The binder covers a surface of helices, strands and loops on a DUF4468 domain-containing protein from Flavobacteriaceae. It is an 80-residue minibinder whose third strand pairs with the target backbone, while its first helix lies against a hydrophobic helix and an acidic stretch. All structures and outcomes here are computed predictions, untested by experiment.

Target sequence: MSKKITNFVPACWQAGNVGYRPLKTAHIHGNIVRNMRNELKTILFLLLSFVFTNANATGQYPDKIIIDGKEYSIRNNPLEPFFEKYPDRKPKTNIMSSALHRGYIATFTLIDKKLYLTDIKINAEKKDSEKKWKAEMTSVFDKVFPGQNKVLMDLYNGILIVHLNLEVSFKDRNRLLIEFQNGTEQERRTYDNEKYEVFMDEQFELYKNTEEYKSEFLELMKDEEDDDEYFENKQEKEKFTENLIRRYTPNFTSKFID

Starting binder: MRLLRRFYRFLRENPPEKDSVVTVPVPGVWIIIHFPNGEVDVNIKINMDLLSEEEQLEERLEEAVREAKEKVLEAVRRSQ

In silico complex, binder last:
């Protein structure tokens, strides 16, 4: 479900931007409330993401893909590379959700082997007639891409993982894996869960040898004040951290490796 | 944030036996908890316009967590 400098290179960034973001500090002439508000937003977002992701308590709402008129959930977030390159284009919301760290749900459509973005929704506040407020997912595609019906994801390189039969248990799901290069399909494979898990284990072992994995693992292993309440020992925290990275990293490699 | 980490431990230790949904609306904070197939899935939504001050955020989170714990224990009792 779900991440800021490199959307495809996994990090717990999809799980809530765990890790250190530079905070822009206003000069002393700024209102303290405004400065605290920005720092509060960053701190709260990181803490919510860290606690619930580390606790394995919060799934991320997935992006979606339409293939041959049917809608499926995907593990990956192909629009993130575009927002990394053009961060001012990312739609904004004042409603933070621990289940939607990226702030949007994107819908893609596969047409003639090309991956197109066809919708973007964000949480928007809507006050009903009973003076209650609520969050509602609202399309903002026309605001981000005015005058367009679809946008080619030509910055996306990766293996897109499509969940084919959500009505069955996780162990029984078939996955469609599609390799994209510059938004164009190169190869696809369908795996049952057993083959999928073997594939993902092999890809994760490759990922564990990268500096990106090592840096993220060390960051997540930093001591927290109440680790004693949550973990019995360091080895338990290490295993939890490894499983967290495996669970929330959308792509371990960008190509099929045989 | 010790409050949220302790809350998650509570949820893992107290799952209802039946699939359940618990929703706790507090001004500026919603906690939505699903227990699909004995797993725990928590979504916390925060309206940043309503929670611009740290003291209000902490107070409302504590209120929401307290109410969520009560509703979860009630769901556990109903599922037995």
């Amino acid at each position: 479900m779900s991440k800021k400098i490199t959307n495809f290179v996994p990090a717990c960034w999809q799980a809530g931007n765990v890790g250190y973001r530079p905070l822009k500090t206003a000069h002393i002439h700024g209102n303290i409330v405004r400065n605290m508000r920005n720092e509060l937003k960053t701190i709260l977002f990181l803490l919510l993401s860290f606690v619930f992701t580390n606790a394995n308590a919060t799934g991320q709402y997935p992006d979606k893909i339409i293939i041959d008129g049917k809608e499926y959930s995907i593990r990956n977030n192909p629009l993130e590379p575009f927002f990394e390159k053009y961060p001012d284009r990312k739609p904004k919301t004042n409603i933070m959700s621990s289940a939607l760290h990226r702030g949007y749900i994107a819908t893609f459509t596969l047409i003639d082997k090309k991956l197109y973005l066809t919708d973007i929704k964000i949480n928007a506040e809507k006050k009903d007639s009973e003076k209650k407020w609520k969050a509602e997912m609202t399309s903002v595609f026309d605001k981000v891409f005015p005058g367009q019906n679809k946008v080619l994801m030509d910055l996306y390189n990766g293996i897109l993982i499509v969940h084919l039969n959500l009505e069955v248990s996780f162990k029984d799901r078939n996955r469609l894996l599609i390799e994209f290069q510059n938004g164009t399909e190169q190869e696809r494979r369908t795996y049952d869960n057993e083959k999928y898990e073997v594939f993902m284990d092999e890809q994760f072992e490759l990922y564990k040898n990268t500096e990106e994995y090592k840096s993220e693992f060390l960051e997540l292993m930093k001591d927290e004040e109440d680790d004693d309440e949550y973990f019995e020992n360091k080895q338990e925290k290490e295993k939890f951290t490894e499983n967290l990275i495996r669970r929330y990293t959308p792509n371990f490699t960008s190509k099929f490796i045989d | 944030m010790r409050l949220l980490r302790r809350f998650y431990r509570f949820l893992r230790e107290n799952p209802p036996e039946k699939d359940s949904v618990v929703t706790v609306p507090v001004p500026g904070v919603w906690i939505i908890i699903h227990f699909p197939n004995g797993e725990v899935d928590v979504n916390i939504k925060i309206n940043m316009d309503l929670l611009s001050e740290e003291e209000q955020l902490e107070e409302r989170l504590e209120e929401a967590v307290r109410e969520a714990k009560e509703k979860v224990l009630e769901a556990v009792r109903r599922s037995q």

Each round applies one or more swaps to the incumbent, the best binder so far.

## Round 1: G28I

G28I replaces a loop glycine that grazes target W133. The variant's predicted engagement with the target fades, and the starting design stays. No reliable pose emerges; the loop may need glycine's flexibility or small size.

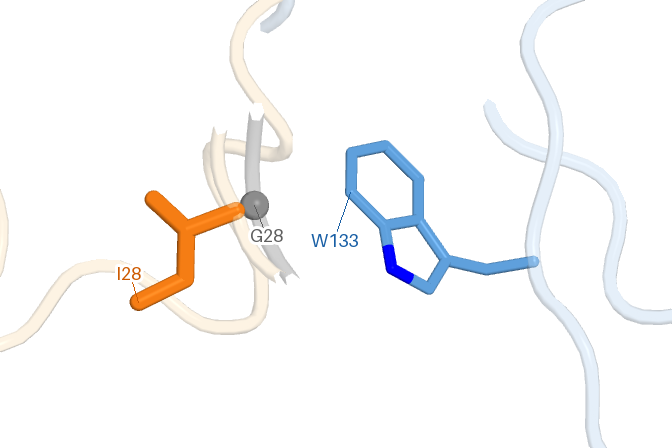
G28I overlaid on the earlier pose near target W133, with the old side chain gray, the new one orange and target residues blue. Throughout, dashed lines are the polar contacts of just the one model drawn; the discussion ignores those that don't recur across predictions.

## Round 2: M48P

Binder loop residue M48 rests against target K41, N94 and M96 and shares a backbone hydrogen bond with N94. M48P is flagged as probably looser than the incumbent in the prediction and is dropped. Its placement is uncertain, but proline lacks an amide hydrogen and restricts the backbone, which could disrupt that pairing.

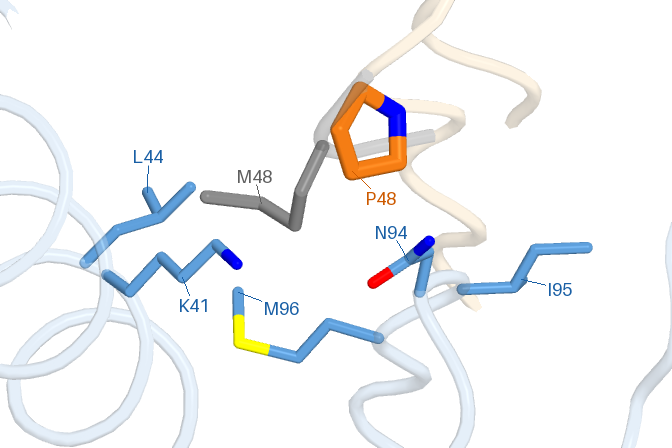
M48P overlaid on the earlier pose, with target K41, N94 and M96.

## Round 3: D49Q

Binder loop residue D49 forms a salt bridge with target R37 and a hydrogen bond with N94, near the like-charged E125. In the D49Q variant, modelled recognition of the target is poorer, so aspartate stays. There is no dependable pose to inspect, though losing the attraction to R37 is a plausible cause.

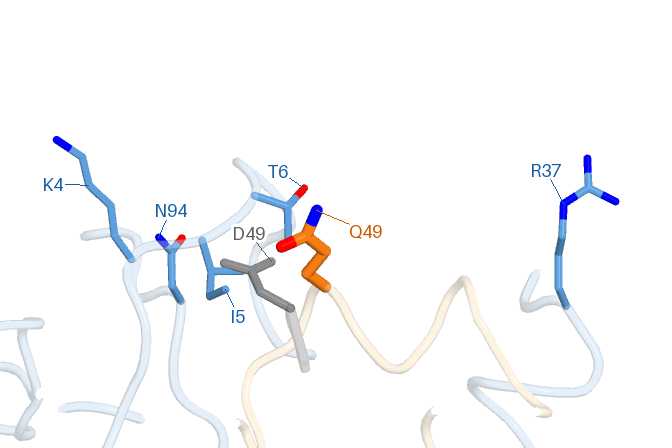
D49Q with target R37 and N94.

## Round 4: K45L

K45, on the binder's third strand, lies against target S97. Tighter binding is computed for K45L, which becomes the incumbent. Leucine contacts both I95 and S97 on the target, and the pose shifts, separating binder R2 from target E225 and D226. A nonpolar side chain probably suits the surface around I95 better than a charged one.

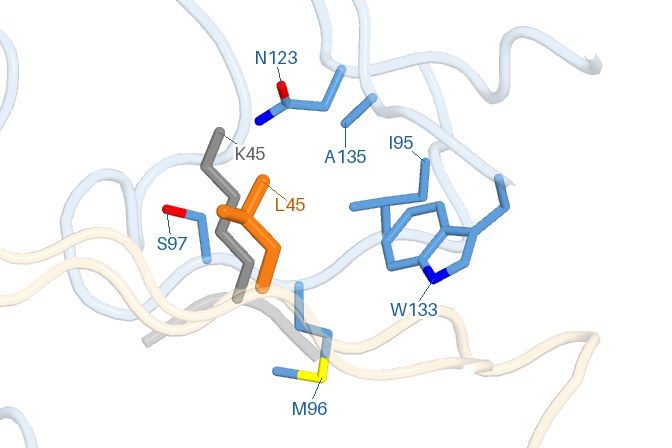
K45L with target I95, S97 and W133.

## Round 5: L51R

Binder loop residue L51 only brushes target L40. Introducing L51R is expected to leave binding about the same, and it is not kept. Arginine makes a backbone-mediated hydrogen bond with target R37, and binder R5 and R6 gain salt bridges. Repulsion from R37 may offset these additions.

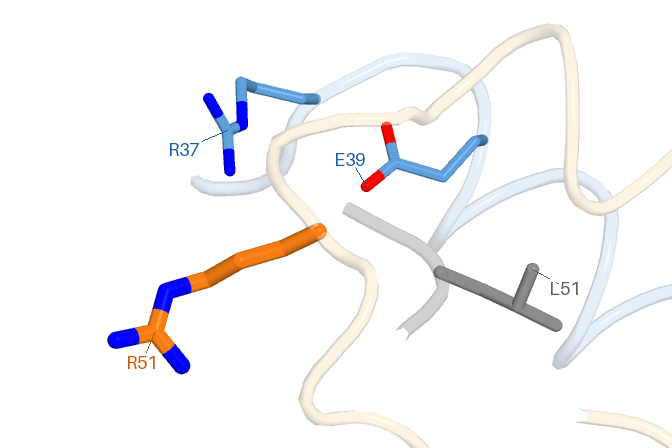
L51R with target R37 and E39, the old binder overlaid on the new pose.

## Round 6: T23E

T23, on the binder's first strand, has no persistent target contact. With T23E, interaction is predicted to be favoured, and the swap is carried forward. Glutamate just reaches target K134, while in the shifted pose binder R2 and R6 form salt bridges with target E225 and E229. Attraction to K134 may help, though the direct contact is marginal.

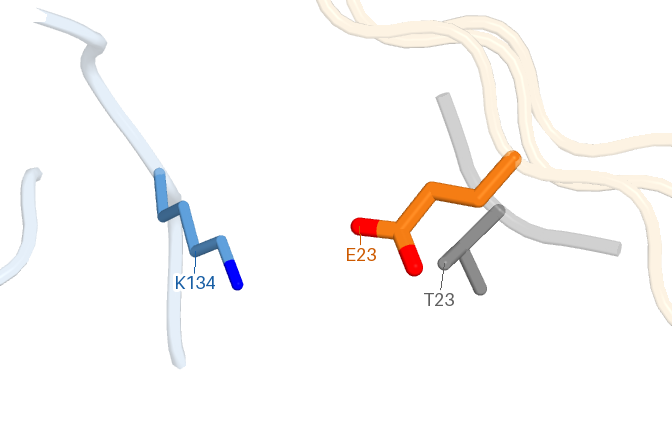
T23E with target K134.

## Round 7: D41L+E53Y

D41, on the binder's third strand, skims target A57 and G59, while binder loop residue E53 has no stable partner. The D41L+E53Y variant's modelled engagement remains about steady, and neither swap is kept. The pose moves and L41 meets target W13, with Y53 unengaged. That added packing appears insufficient to improve the design.

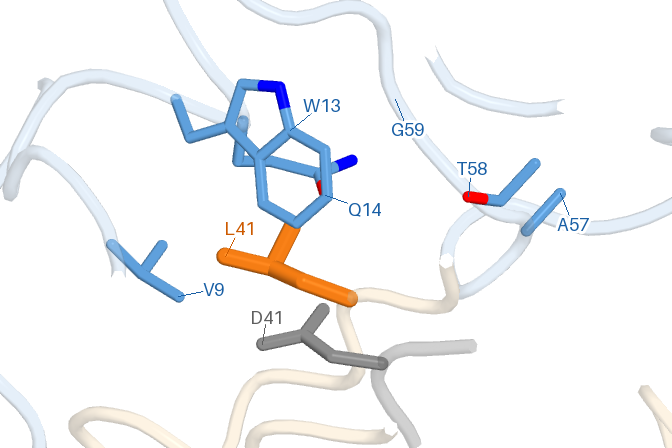
D41L with target W13, A57 and G59.

## Round 8: Y8F

Y8, in the binder's first helix, sits against target F52 and A57. The prediction flags Y8F as probably indistinguishable from the incumbent, which stands. Phenylalanine contacts target V51 and A57, suggesting that the ring can serve here without its hydroxyl.

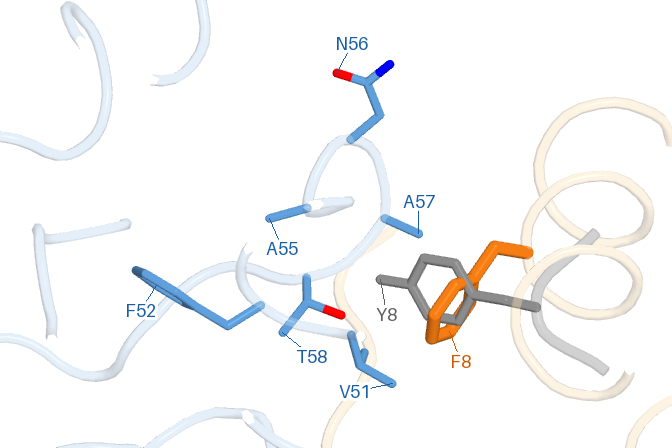
Y8F with target V51, F52 and A57.

## Round 9: L45K

L45K restores lysine where the binder's leucine meets target I95 and S97. In this variant, predicted recognition is far poorer, so leucine stays. The pose shifts, and lysine keeps S97 but loses I95, supporting the inference that hydrophobic contact matters here.

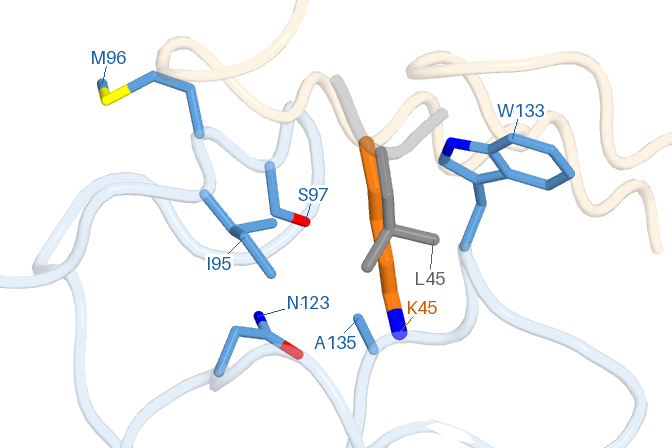
L45K with target I95, M96 and S97.

## Round 10: E54D

E54, in the binder's second helix, makes no lasting target contact in the incumbent. Essentially unaltered binding is computed for E54D, which is set aside. Aspartate is likewise unengaged, so shortening the side chain probably disturbs little.

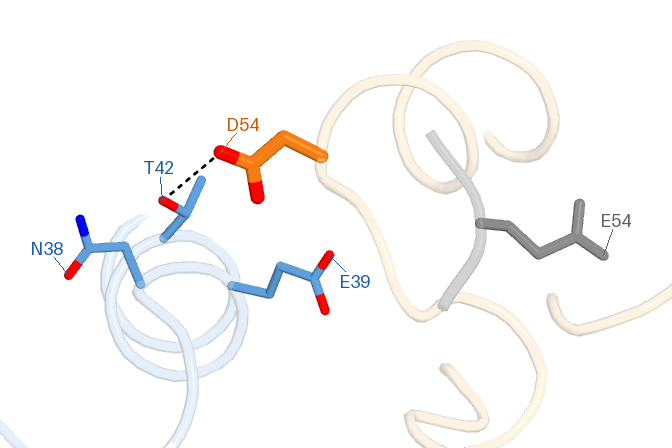
E54D with target N38, E39 and T42, the old binder overlaid on the new pose.

## Round 11: D19P+E53S

Neither D19 nor E53, both in binder loops, consistently touches the target. Introducing D19P+E53S is predicted to raise binding, and both swaps enter the incumbent. P19 stays off the interface, S53 grazes target L40, and binder V26 gains a backbone hydrogen bond to target W133. Proline might stiffen its loop, but the contacts offer no clear explanation, and neither swap can be credited alone.

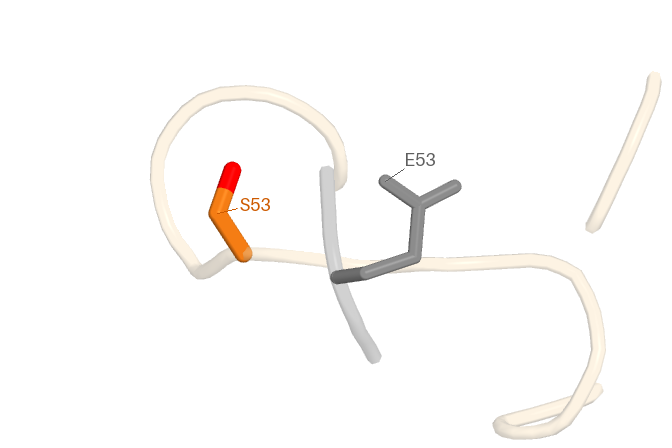
E53S, the old binder overlaid on the new pose, with no target residue near enough to draw.

## Round 12: L4V+D41F

In the incumbent, L4 on the first helix contacts target V51, and D41 now lies against target F8. With L4V+D41F, interaction is expected to be favoured, and both swaps are retained. V4 still meets V51, while F41 settles against target W13, G59, Q60, Y61 and A99. The ring plausibly suits this partly aromatic patch, although this round cannot separate the two swaps.

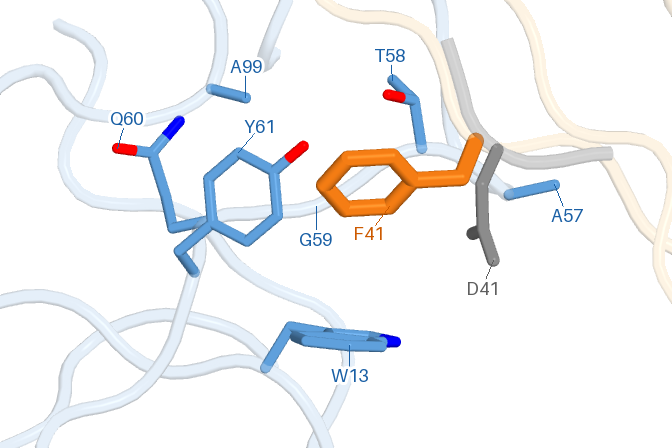
D41F with target W13, G59, Q60, Y61 and A99.

## Round 13: L45K

L45K is applied to the updated incumbent, whose leucine still rests on target I95 and S97. The variant's computed engagement fades, and L45 remains. In the shifted pose lysine only skims its neighbours, and binder M48 loses target K41 and M96. Leucine may therefore help seat the adjoining loop too.

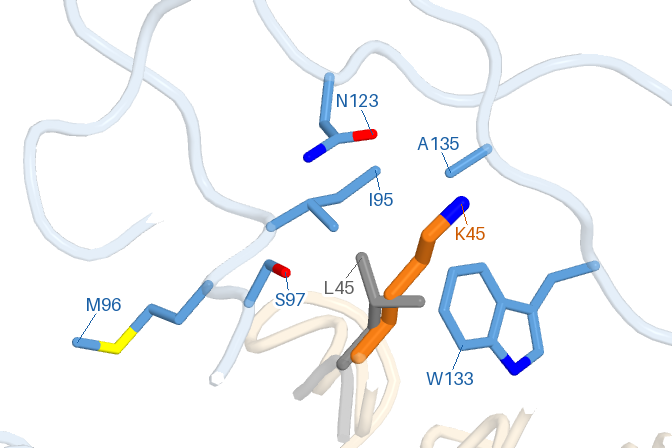
L45K with target I95, S97, N123 and W133.

## Round 14: R5D

R5, in the binder's first helix, forms salt bridges with target D226 and D227 and leans on Y230. R5D is flagged as probably level with the incumbent in predicted binding and is not adopted. Aspartate hydrogen-bonds to target N54, and binder Y8 and R12 pick up target A57, perhaps compensating for the lost salt bridges.

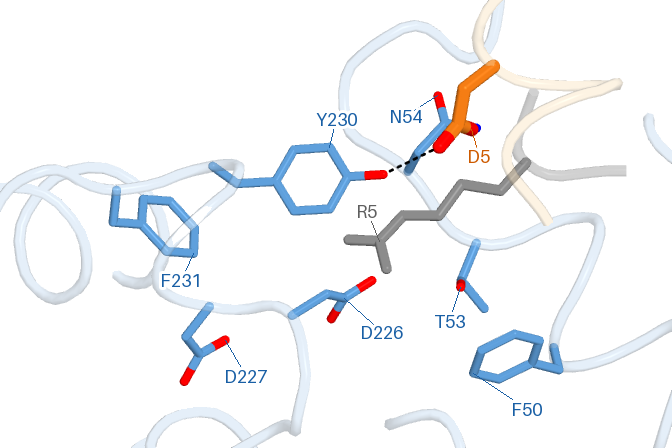
R5D with target N54, D226, D227 and Y230.

## Round 15: F41I

F41I removes the binder ring that contacts target W13, G59, Q60, Y61 and A99. In this variant, modelled recognition is poorer, so phenylalanine stays. Isoleucine makes only glancing contact with target T58 and G59. Together with the neutral leucine-containing variant in round 7, this suggests that the patch rewards a ring's reach and shape more than hydrophobicity alone.

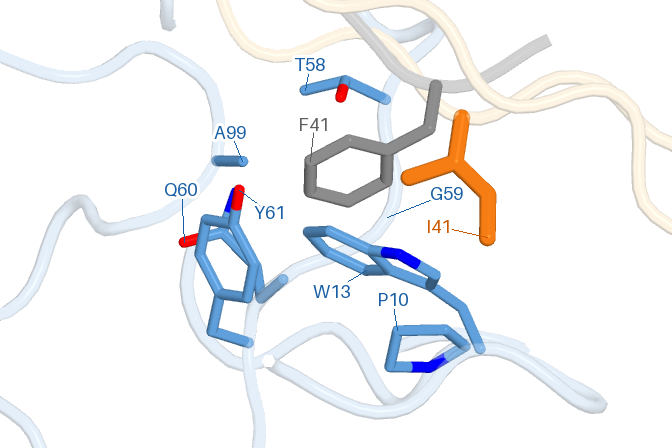
F41I with target W13, T58, G59 and Y61.

## Round 16: M1L+N43F

The binder's terminal M1 has no regular partner, while N43 on its third strand hydrogen-bonds to target S97 and touches A99. Much weaker binding is computed for M1L+N43F, and the incumbent stands. L1 meets target L46 and F50, and F43 meets Y61 and A99, but the pose shifts and binder F41 loses target G59, Y61 and A99. The new ring may displace F41 as well as sacrificing the hydrogen bond, though M1L could contribute.

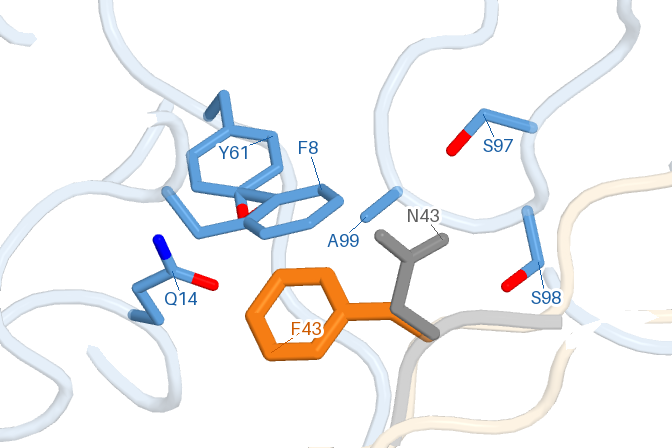
N43F with target Y61, S97 and A99.

## What the predictions favour

The best design carries L4V+D19P+T23E+D41F+K45L+E53S and ranks far above the start in predicted binding.

Final binder: MRLVRRFYRFLRENPPEKPSVVEVPVPGVWIIIHFPNGEVFVNILINMDLLSSEEQLEERLEEAVREAKEKVLEAVRRSQ

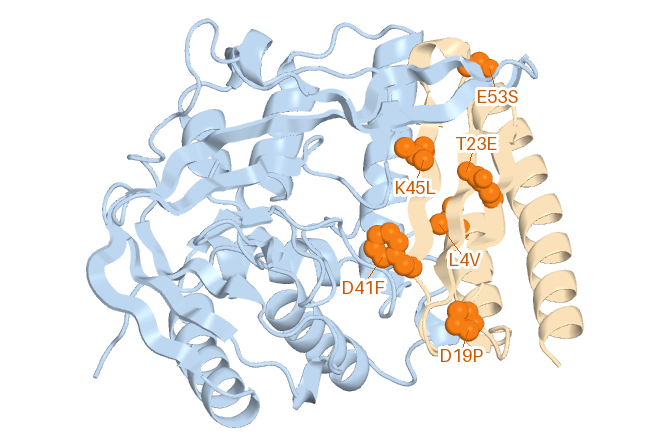
The final complex, with the target pale blue, the binder pale orange and side chains that differ from the start as orange spheres.

The predictions favour an interface built on the binder's third strand and following loop, where I44, I46 and M48 pair with the backbone of target S98, M96 and N94. The clearest side-chain preferences are leucine at binder position 45, against target I95, and an aromatic ring at 41, against target W13 and Y61. Between them, a small polar residue at 43 appears suitable, on the evidence of a paired swap. Acidic residues are favoured at binder positions 23 and 49, and binder W30 and L50 cover target W133.

The swaps to avoid are lysine at 45, isoleucine at 28 or 41, proline at 48, glutamine at 49 and probably a bulky ring at 43. The binder's first helix appears more forgiving, since it tolerates Y8F and even a charge reversal at position 5.